Side-chain swaps in an antibody Fv against a Lysobacter DUF4189 protein

The target is a DUF4189 domain-containing protein from Lysobacter, and the sequence used here may be one domain of it. The modelled site spans several strands and the neighboring helices and loops, with a mix of charged, polar and nonpolar side chains.

Target sequence: MPGYGVSGGSSGAQAAPEPNWATRWGAIAIDDGSNGGSKLGRAESLGSKGKAEKAALADCRSRGGHKCTLERSYRDQCVAVVWGDTLVSSASAVNSERASQLAMQNCSSSTTNCGVYYTGCSYPELVQ

Starting Fv: VH: QVQLQESGPGLVKPSQTLSLTCSFSGFPGSPDAYPLGWIRQPSGKGLEWLAYILGGYFARYNPSLKSRLTISKDTSKNQVSLKITSVTAADTAVYFCARQEDQFYAYWGQGTLVTVSS VL: DIQMTQSTSSLSASVGDRVTITCRASQRISNDLAWYQQKPGKAVKLLIYYASNLQSGVPSRFSGSGSGTDYTLTISSLQQEDFATYFCQQNYDEPLTFGQGTKLEIK

Predicted complex (target, then binder):
């Protein structure tokens, strides 16, 4: 059970109950494609890591991937996937702009013609 | 240049609440864009993750310590704080604050020693 | 909880040596692993993230490798400033956990 009262450690004063936020998971799966086209599967905002991973792998297969493998899972934040001539790079961060910047930096240090292919977010979800 | 500086009481008596503060600077963009966390290291022992906070509201805690921990962030003062209630000698450690980047702790403070002793 | 095991607690080496430090996870962690360097009285330094990516500002003599449950940190030509404690950390699942460390000492 999450704690109540952000001010509870100062004066002993009672605080209103805090909102209850739940972790949300996302995941990325990739088939690197031997004939020039990689496939990317994704899942966003799921309640467990395992559900997100399974959903991303299934999504990759449904888009035509034959040898889909998990690239990453992430939580409570955003992900970006960047595509370059010789590799795919991904990164997580609190927003998609920062995630794209990080994935782009990784891609550009390794190859040319890097571009953002996908961004997605799995922010915490307010629950009661 | 990213900088983090821990501040703590040095000495705390058993059963009291330990309060730690980390001042941070040099973050590109909004400080809310970077999760901040606390890690501790008892003398001669390994590192133990305690908590992190994302934005002003979302916190995750080490389950083994969750009932005693509170992490909070004051963006107007560029500070993140940790409280540990009901301390014992087992809470004696060097306490580090750190900033995540791409889910790993890329920047750490130098740490502050807290001793719990009667 | 995912346990991270560094089977060697200390290792003696000389300047110029090639050094490898190993880390094993109690389950597969999909390369969600970092390596850190710690020296007494100094801030901990991130060396490697996602098993093999070199952090900005870290000398190229450091490299990381591995997959699944087994990961290594390699220093290709040891320098005087590299004598420190090295530990791994998994970020695959909470709680985030660290190896117990490998202290690298002057032979």
């Amino acid at each position: 059970m999450p704690g109540y009262g952000v001010s509870g450690g100062s004066s002993g004063a009672q605080a209103a109950p805090e909102p209850n936020w739940a972790t949300r998971w996302g995941a990325i799966a990739i088939d690197d494609g031997s004939n020039g086209g990689s496939k990317l599967g994704r899942a966003e905002s799921l309640g467990s890591k395992g559900k997100a991973e399974k959903a991303a792998l299934a999504d990759c297969r449904s888009r035509g991937g034959h040898k889909c493998t998990l690239e990453r899972s992430y939580r409570d934040q955003c992900v970006a996937v960047v595509w370059g001539d010789t590799l795919v790079s991904s990164a997580s961060a609190v927003n998609s702009e920062r995630a794209s910047q990080l994935a782009m930096q990784n891609c550009s240090s390794s190859t040319t013609n890097c571009g953002v292919y996908y961004t997605g977010c799995s922010y915490p979800e307010l629950v009661q | 240049q990213v900088q983090l500086q821990e501040s703590g009481p040095g000495l705390v008596k058993p059963s009291q609440t330990l309060s730690l503060t980390c001042s941070f600077s040099g973050f590109p963009g909004s400080p809310d864009a970077y999760p901040l966390g606390w890690i501790r290291q008892p003398s001669g022992k390994g590192l133990e993750w305690l908590a992190y906070i994302l934005g002003g509201y979302f916190a995750r805690y080490n389950p083994s310590l969750k009932s005693r921990l509170t992490i909070s962030k004051d963006t107007s003062k560029n500070q993140v704080s940790l409280k540990i209630t009901s301390v014992t000698a087992a809470d004696t450690a060097v306490y580090f604050c750190a900033r995540q980047e791409d889910q790993f702790y890329a920047y750490w403070g130098q740490g502050t020693l807290v001793t719990v002793s009667s | 909880d995912i346990q991270m095991t560094q089977s060697t607690s200390s290792l003696s080496a000389s300047v110029g040596d090639r050094v490898t430090i190993t880390c094993r996870a109690s389950q597969r962690i999909s390369n969600d692993l970092a390596w850190y360097q710690q020296k007494p009285g100094k801030a901990v330094k991130l060396l490697i993230y996602y098993a093999s990516n070199l952090q900005s500002g870290v000398p190229s003599r450091f490299s990381g490798s591995g997959s699944g449950t087994d990961y290594t940190l390699t220093i290709s030509s040891l320098q005087q400033e590299d004598f420190a404690t090295y530990f791994c950390q998994q970020n695959y699942d909470e709680p985030l956990t660290f190896g117990q460390g490998t202290k690298l000492e002057i032979k």

All structures and outcomes below are computed predictions, with nothing measured at the bench. Binder residues are marked HC (heavy chain) or LC (light chain), and unmarked residues belong to the target. Numbering is sequential along each chain. Each mutant is compared with the parent, meaning the best design up to that point.

HC p.Gln103Met replaces a CDR-H3 glutamine that rests against the target's Tyr74 and Ser92. The swap is predicted to be very harmful. The mutant has no reliable docked arrangement, so its contacts cannot be read. Methionine has a similar length but no amide, which suggests that polarity matters here.

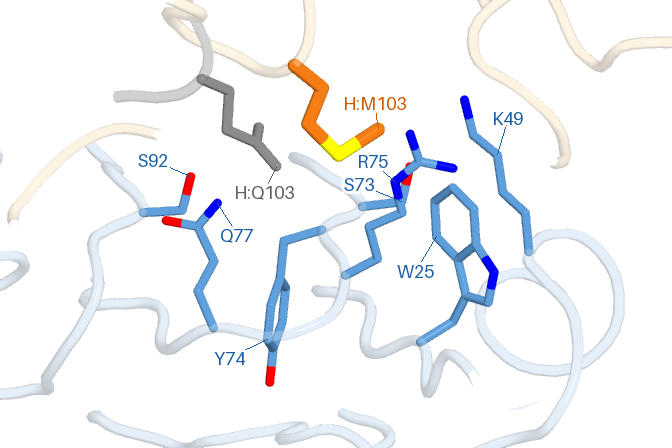
HC p.Gln103Met, with the old side chain in gray, the new one in orange, and target residues including Tyr74, Gln77 and Ser92 in blue. These views use one predicted model apiece and draw its polar contacts as dashes; the text counts only contacts that most of the models share.

LC p.Tyr92Phe takes the hydroxyl off a CDR-L3 tyrosine that lies against Lys49. The mutant scores below the parent. The ring still meets Lys49, and HC Tyr34 picks up a contact with Arg98. Since the packing survives, the likely loss is the hydroxyl itself, a better neighbor for a lysine amine than a bare ring edge.

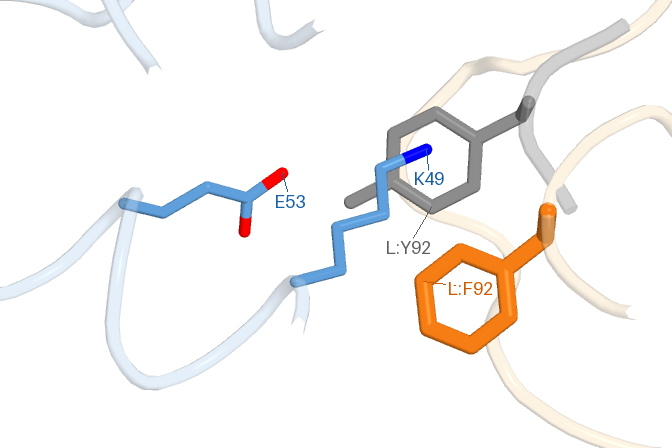
LC p.Tyr92Phe, shown with target Lys49 and Glu53.

HC p.Gln103Glu puts an acid in place of the amide that contacts Tyr74 and Ser92. It comes out behind in the prediction. Glutamate keeps both contacts and even adds a hydrogen bond to Ser92. That gain may not repay the cost of taking a charge partly out of water, or of placing another acid beside HC Glu101 and HC Asp102.

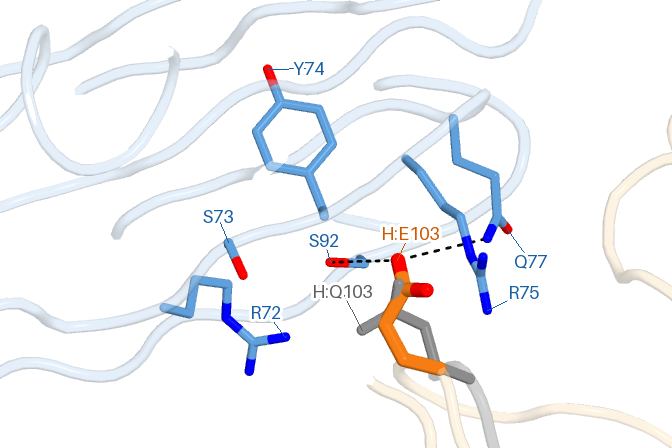
HC p.Gln103Glu among target residues including Tyr74, Arg75 and Ser92.

LC p.Asp93Gly removes a CDR-L3 side chain that has no consistent contact with the target. The swap is predicted to be harmless, but brings no gain and is not kept. The glycine only grazes Arg75, while HC Tyr34 comes up against Arg98. This aspartate probably contributes little to the interface.

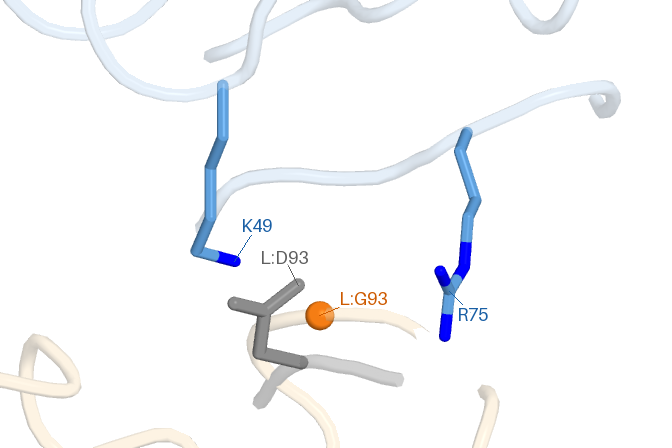
LC p.Asp93Gly, shown with target Lys49 and Arg75.

HC p.Asp32Phe places an aromatic ring in CDR-H1, where the aspartate just brushes Val94. The mutant scores far below the parent and cannot be placed on the target with confidence. So faint a contact does not explain the drop. The aspartate may instead support the loop's shape or suit a solvent-exposed spot.

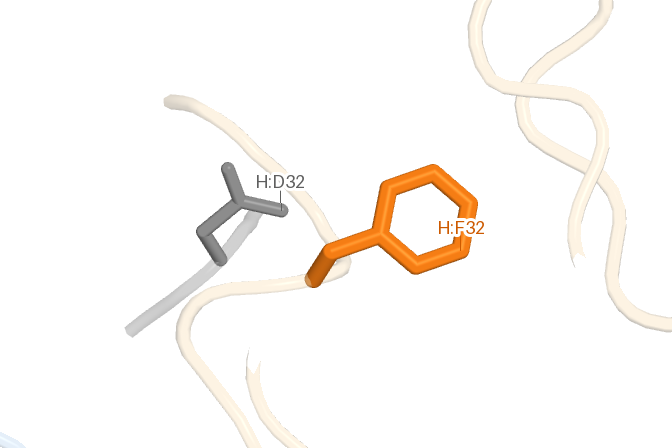
HC p.Asp32Phe, with no target residue near enough to draw.

HC p.Arg60Lys exchanges one basic residue for another in CDR-H2, where the arginine hydrogen bonds to Thr23. This mutant comes out ahead in the prediction and becomes the parent. Lysine keeps the bond to Thr23 and adds a salt bridge with Asp76, and the backbone of LC Asn91 gains a hydrogen bond to Arg75. The compact amine may fit between Thr23 and Asp76 more easily than arginine's broad guanidinium group.

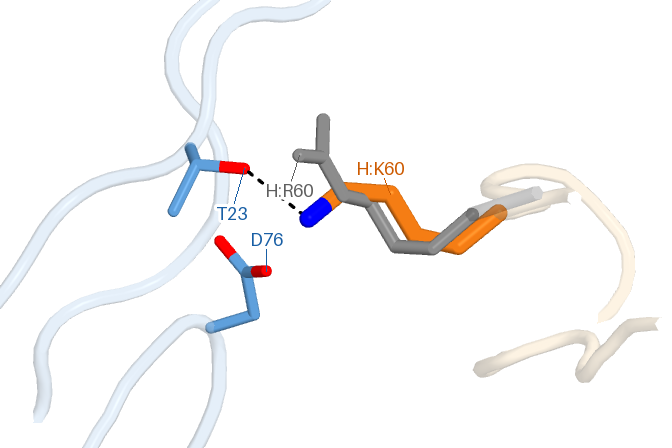
HC p.Arg60Lys beside target Thr23 and Asp76.

HC p.Gln103Met is now made on the parent carrying HC Lys60, in which the glutamine still contacts Tyr74 and Ser92. It scores below that parent. Methionine gives up both contacts and only skims Arg75 and Gln77. A nonpolar side chain seems unable to hold the amide's place against this largely polar patch.

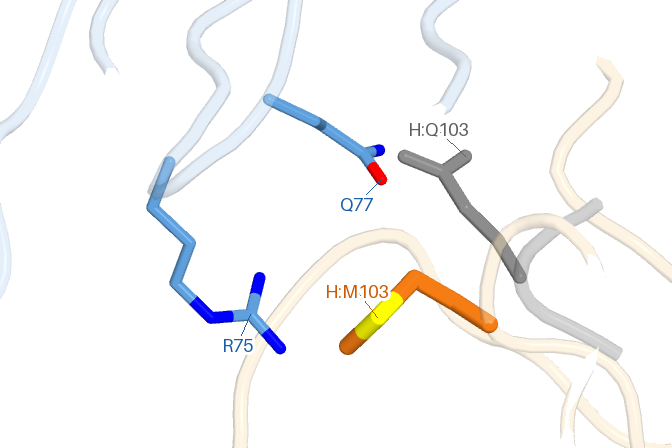
HC p.Gln103Met near target Arg75 and Gln77, with the parent laid onto the mutant's pose.

HC p.Asp32Phe is also repeated on this parent, whose aspartate has the same glancing contact with Val94. The swap is predicted to be very harmful, and again no dependable complex emerges. The cause remains unclear, but the repeat shows that a residue with little target contact is not necessarily free to change.

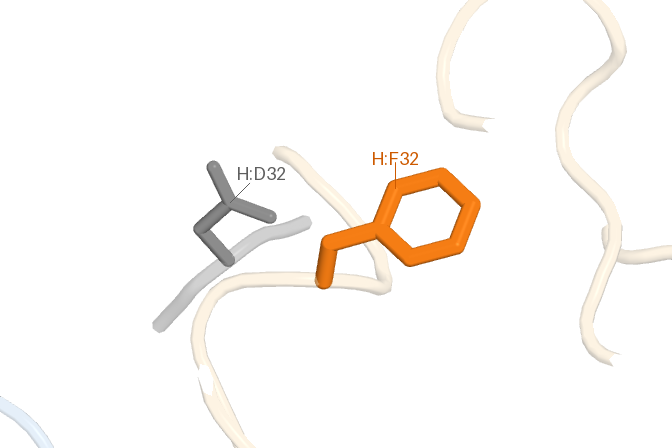
HC p.Asp32Phe laid onto the parent's pose, with no target residue close enough to show.

LC p.Glu94Asp shortens a CDR-L3 acid that lies along Arg75 and forms a salt bridge with it. The mutant scores about level with the parent, and the glutamate stays. Aspartate holds the salt bridge without the packing, and HC Leu54 gains a contact with Pro124. Charge appears to matter more than reach at this position.

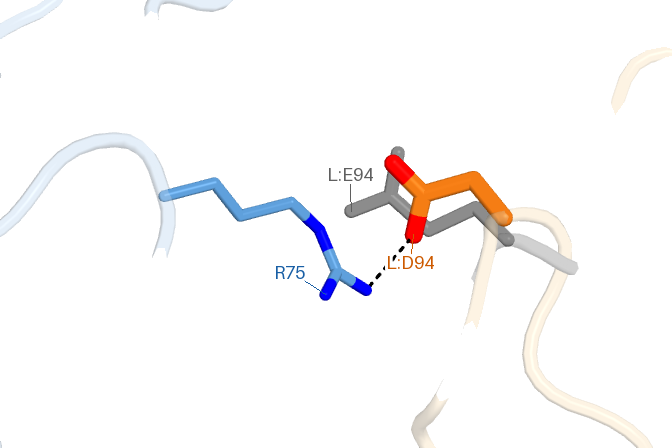
LC p.Glu94Asp beside target Arg75.

HC p.Gly55Leu adds a branched hydrocarbon side chain in CDR-H2, where the glycine makes no lasting contact with the target. The swap is predicted to be helpful and is carried forward with HC Lys60. Leucine settles against Tyr123 and Pro124, in a loop near the target's C terminus. It probably helps by covering nonpolar ring surfaces that glycine cannot reach.

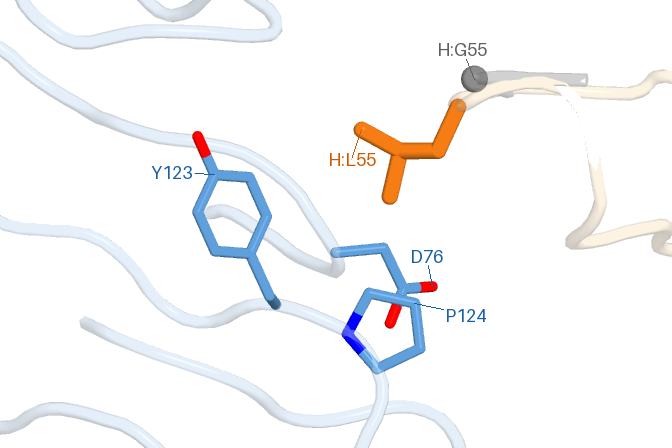
HC p.Gly55Leu, shown with target Asp76, Tyr123 and Pro124.

LC p.Asn91His introduces an imidazole ring in CDR-L3, where the asparagine now makes only marginal contact with Arg75. The mutant comes out far ahead in the prediction and is the new parent. Histidine itself hardly meets Arg75 either, but the Fv shifts on the target. The backbone of HC Glu101 gains a hydrogen bond to Gln77, and LC Asp32 forms a salt bridge with Arg72. HC Asp102 loses its own bridge to Arg72, its contact with Ala91 and its hydrogen bond to the Ser92 backbone, and rests against Ser92 instead. The benefit is likely indirect, with the ring reseating nearby loops so that other residues meet the target more favorably.

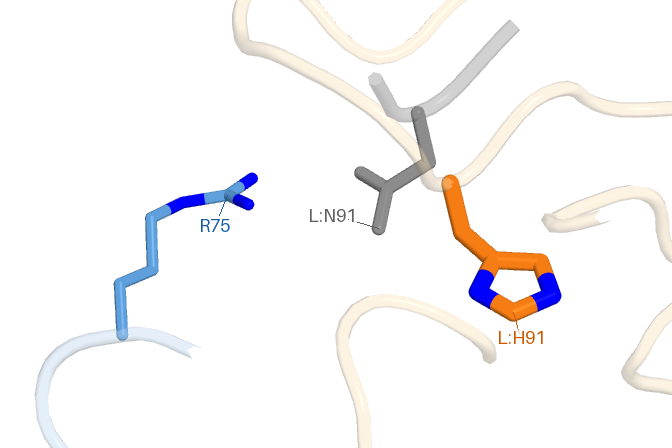
LC p.Asn91His, shown with target Arg75.

LC p.His91Tyr enlarges the side chain at that same position, where histidine only brushes Arg75. The mutant scores far below the parent, so histidine is retained. Tyrosine touches Arg75 just as lightly. HC Asp102 regains its salt bridge with Arg72 and LC Asn53 hydrogen bonds to Asn106, but the HC Glu101 backbone bond to Gln77 disappears. LC Tyr50 also loses its contact with Ala91 and its hydrogen bond to the Ser92 backbone. Tyrosine may be too bulky for the arrangement that histidine supports.

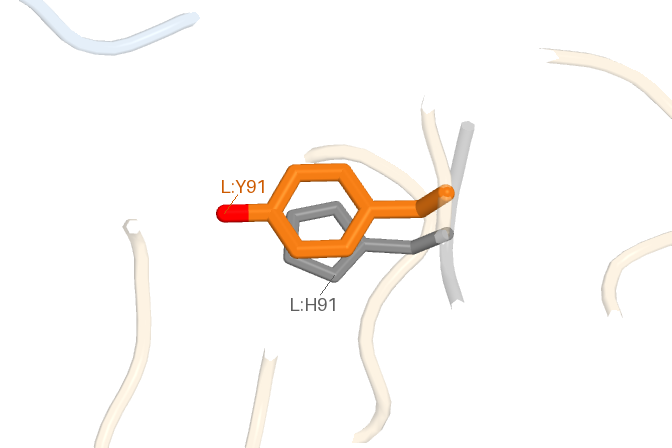
LC p.His91Tyr, with no target residue within drawing range.

HC p.Gln103Glu is tried in the shifted complex, where the glutamine leans on Arg75. It is predicted to be harmful. Glutamate forms a salt bridge with Arg75, yet the backbone hydrogen bond from HC Glu101 to Gln77 is lost. That bond arrives with LC His91 and also vanishes with LC Tyr91, so it may mark a well-seated CDR-H3 that is worth more than an added charge pair.

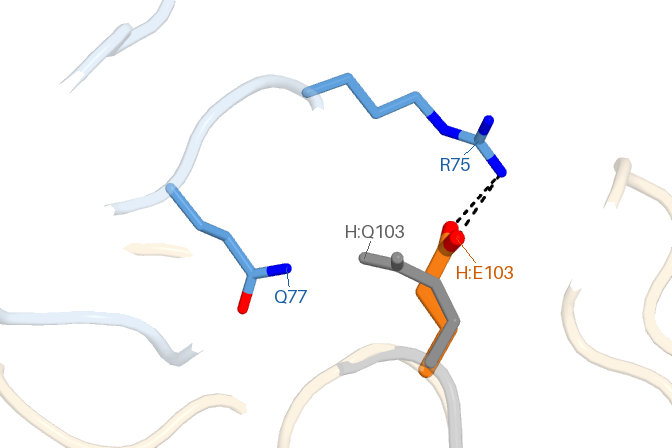
HC p.Gln103Glu beside target Arg75 and Gln77.

HC p.Glu101Arg reverses the charge of a CDR-H3 residue that pairs with Arg98, lies against Leu102 and bonds to Gln77 through its backbone. The mutant comes out far behind in the prediction, with no trustworthy placement on the target. Repulsion is the likely cause, as the swap puts a positive charge opposite Arg98, which already has HC Arg99 close by.

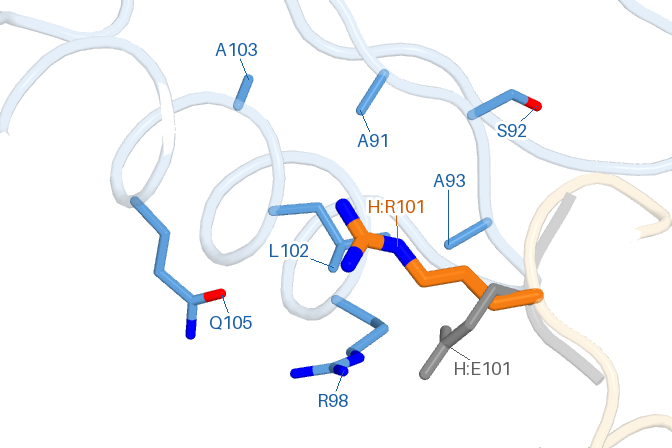
HC p.Glu101Arg laid onto the parent's pose, with target residues including Arg98, Leu102 and Gln105.

The best design overall carries HC p.Arg60Lys/p.Gly55Leu and LC p.Asn91His. It scores far above the starting Fv, and its interface is predicted with confidence.

Final Fv: VH: QVQLQESGPGLVKPSQTLSLTCSFSGFPGSPDAYPLGWIRQPSGKGLEWLAYILLGYFAKYNPSLKSRLTISKDTSKNQVSLKITSVTAADTAVYFCARQEDQFYAYWGQGTLVTVSS VL: DIQMTQSTSSLSASVGDRVTITCRASQRISNDLAWYQQKPGKAVKLLIYYASNLQSGVPSRFSGSGSGTDYTLTISSLQQEDFATYFCQQHYDEPLTFGQGTKLEIK

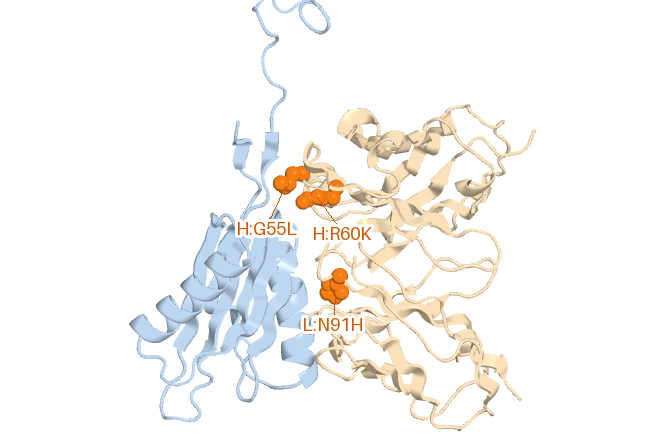
The whole final complex, with the target in pale blue, the binder in pale orange and the side chains that differ from the start as orange spheres.

Against this target, the predictions favor a binder that meets the site's arginines with well-placed acids: HC Glu101 at Arg98, LC Asp32 at Arg72, and either glutamate or aspartate at LC 94 facing Arg75. They also favor nonpolar bulk in CDR-H2. In the final model HC Leu55 covers Val94 and Tyr123, while HC Tyr57 and HC Phe58, neither tested by a swap, lie against Trp21. Lysine is preferred to arginine at HC 60, where it bonds to Thr23, although its bridge to Asp76 does not persist in the final complex.

On the light chain, the predictions favor histidine at LC 91 over both the smaller asparagine and the larger tyrosine. It goes with a seating in which the HC Glu101 backbone reaches Gln77 and LC Tyr50 bonds to the Ser92 backbone. Tyrosine is preferred to phenylalanine at LC 92, where it ends up hydrogen bonded to Lys49, and HC 103 does best with the neutral amide of glutamine.

The swaps to avoid, on these predictions, are arginine at HC 101, methionine or glutamate at HC 103, phenylalanine at HC 32 or LC 92, and tyrosine at LC 91. A new hydrogen bond or salt bridge is not enough to improve predicted binding here, so each needs weighing against what the rest of the interface gives up.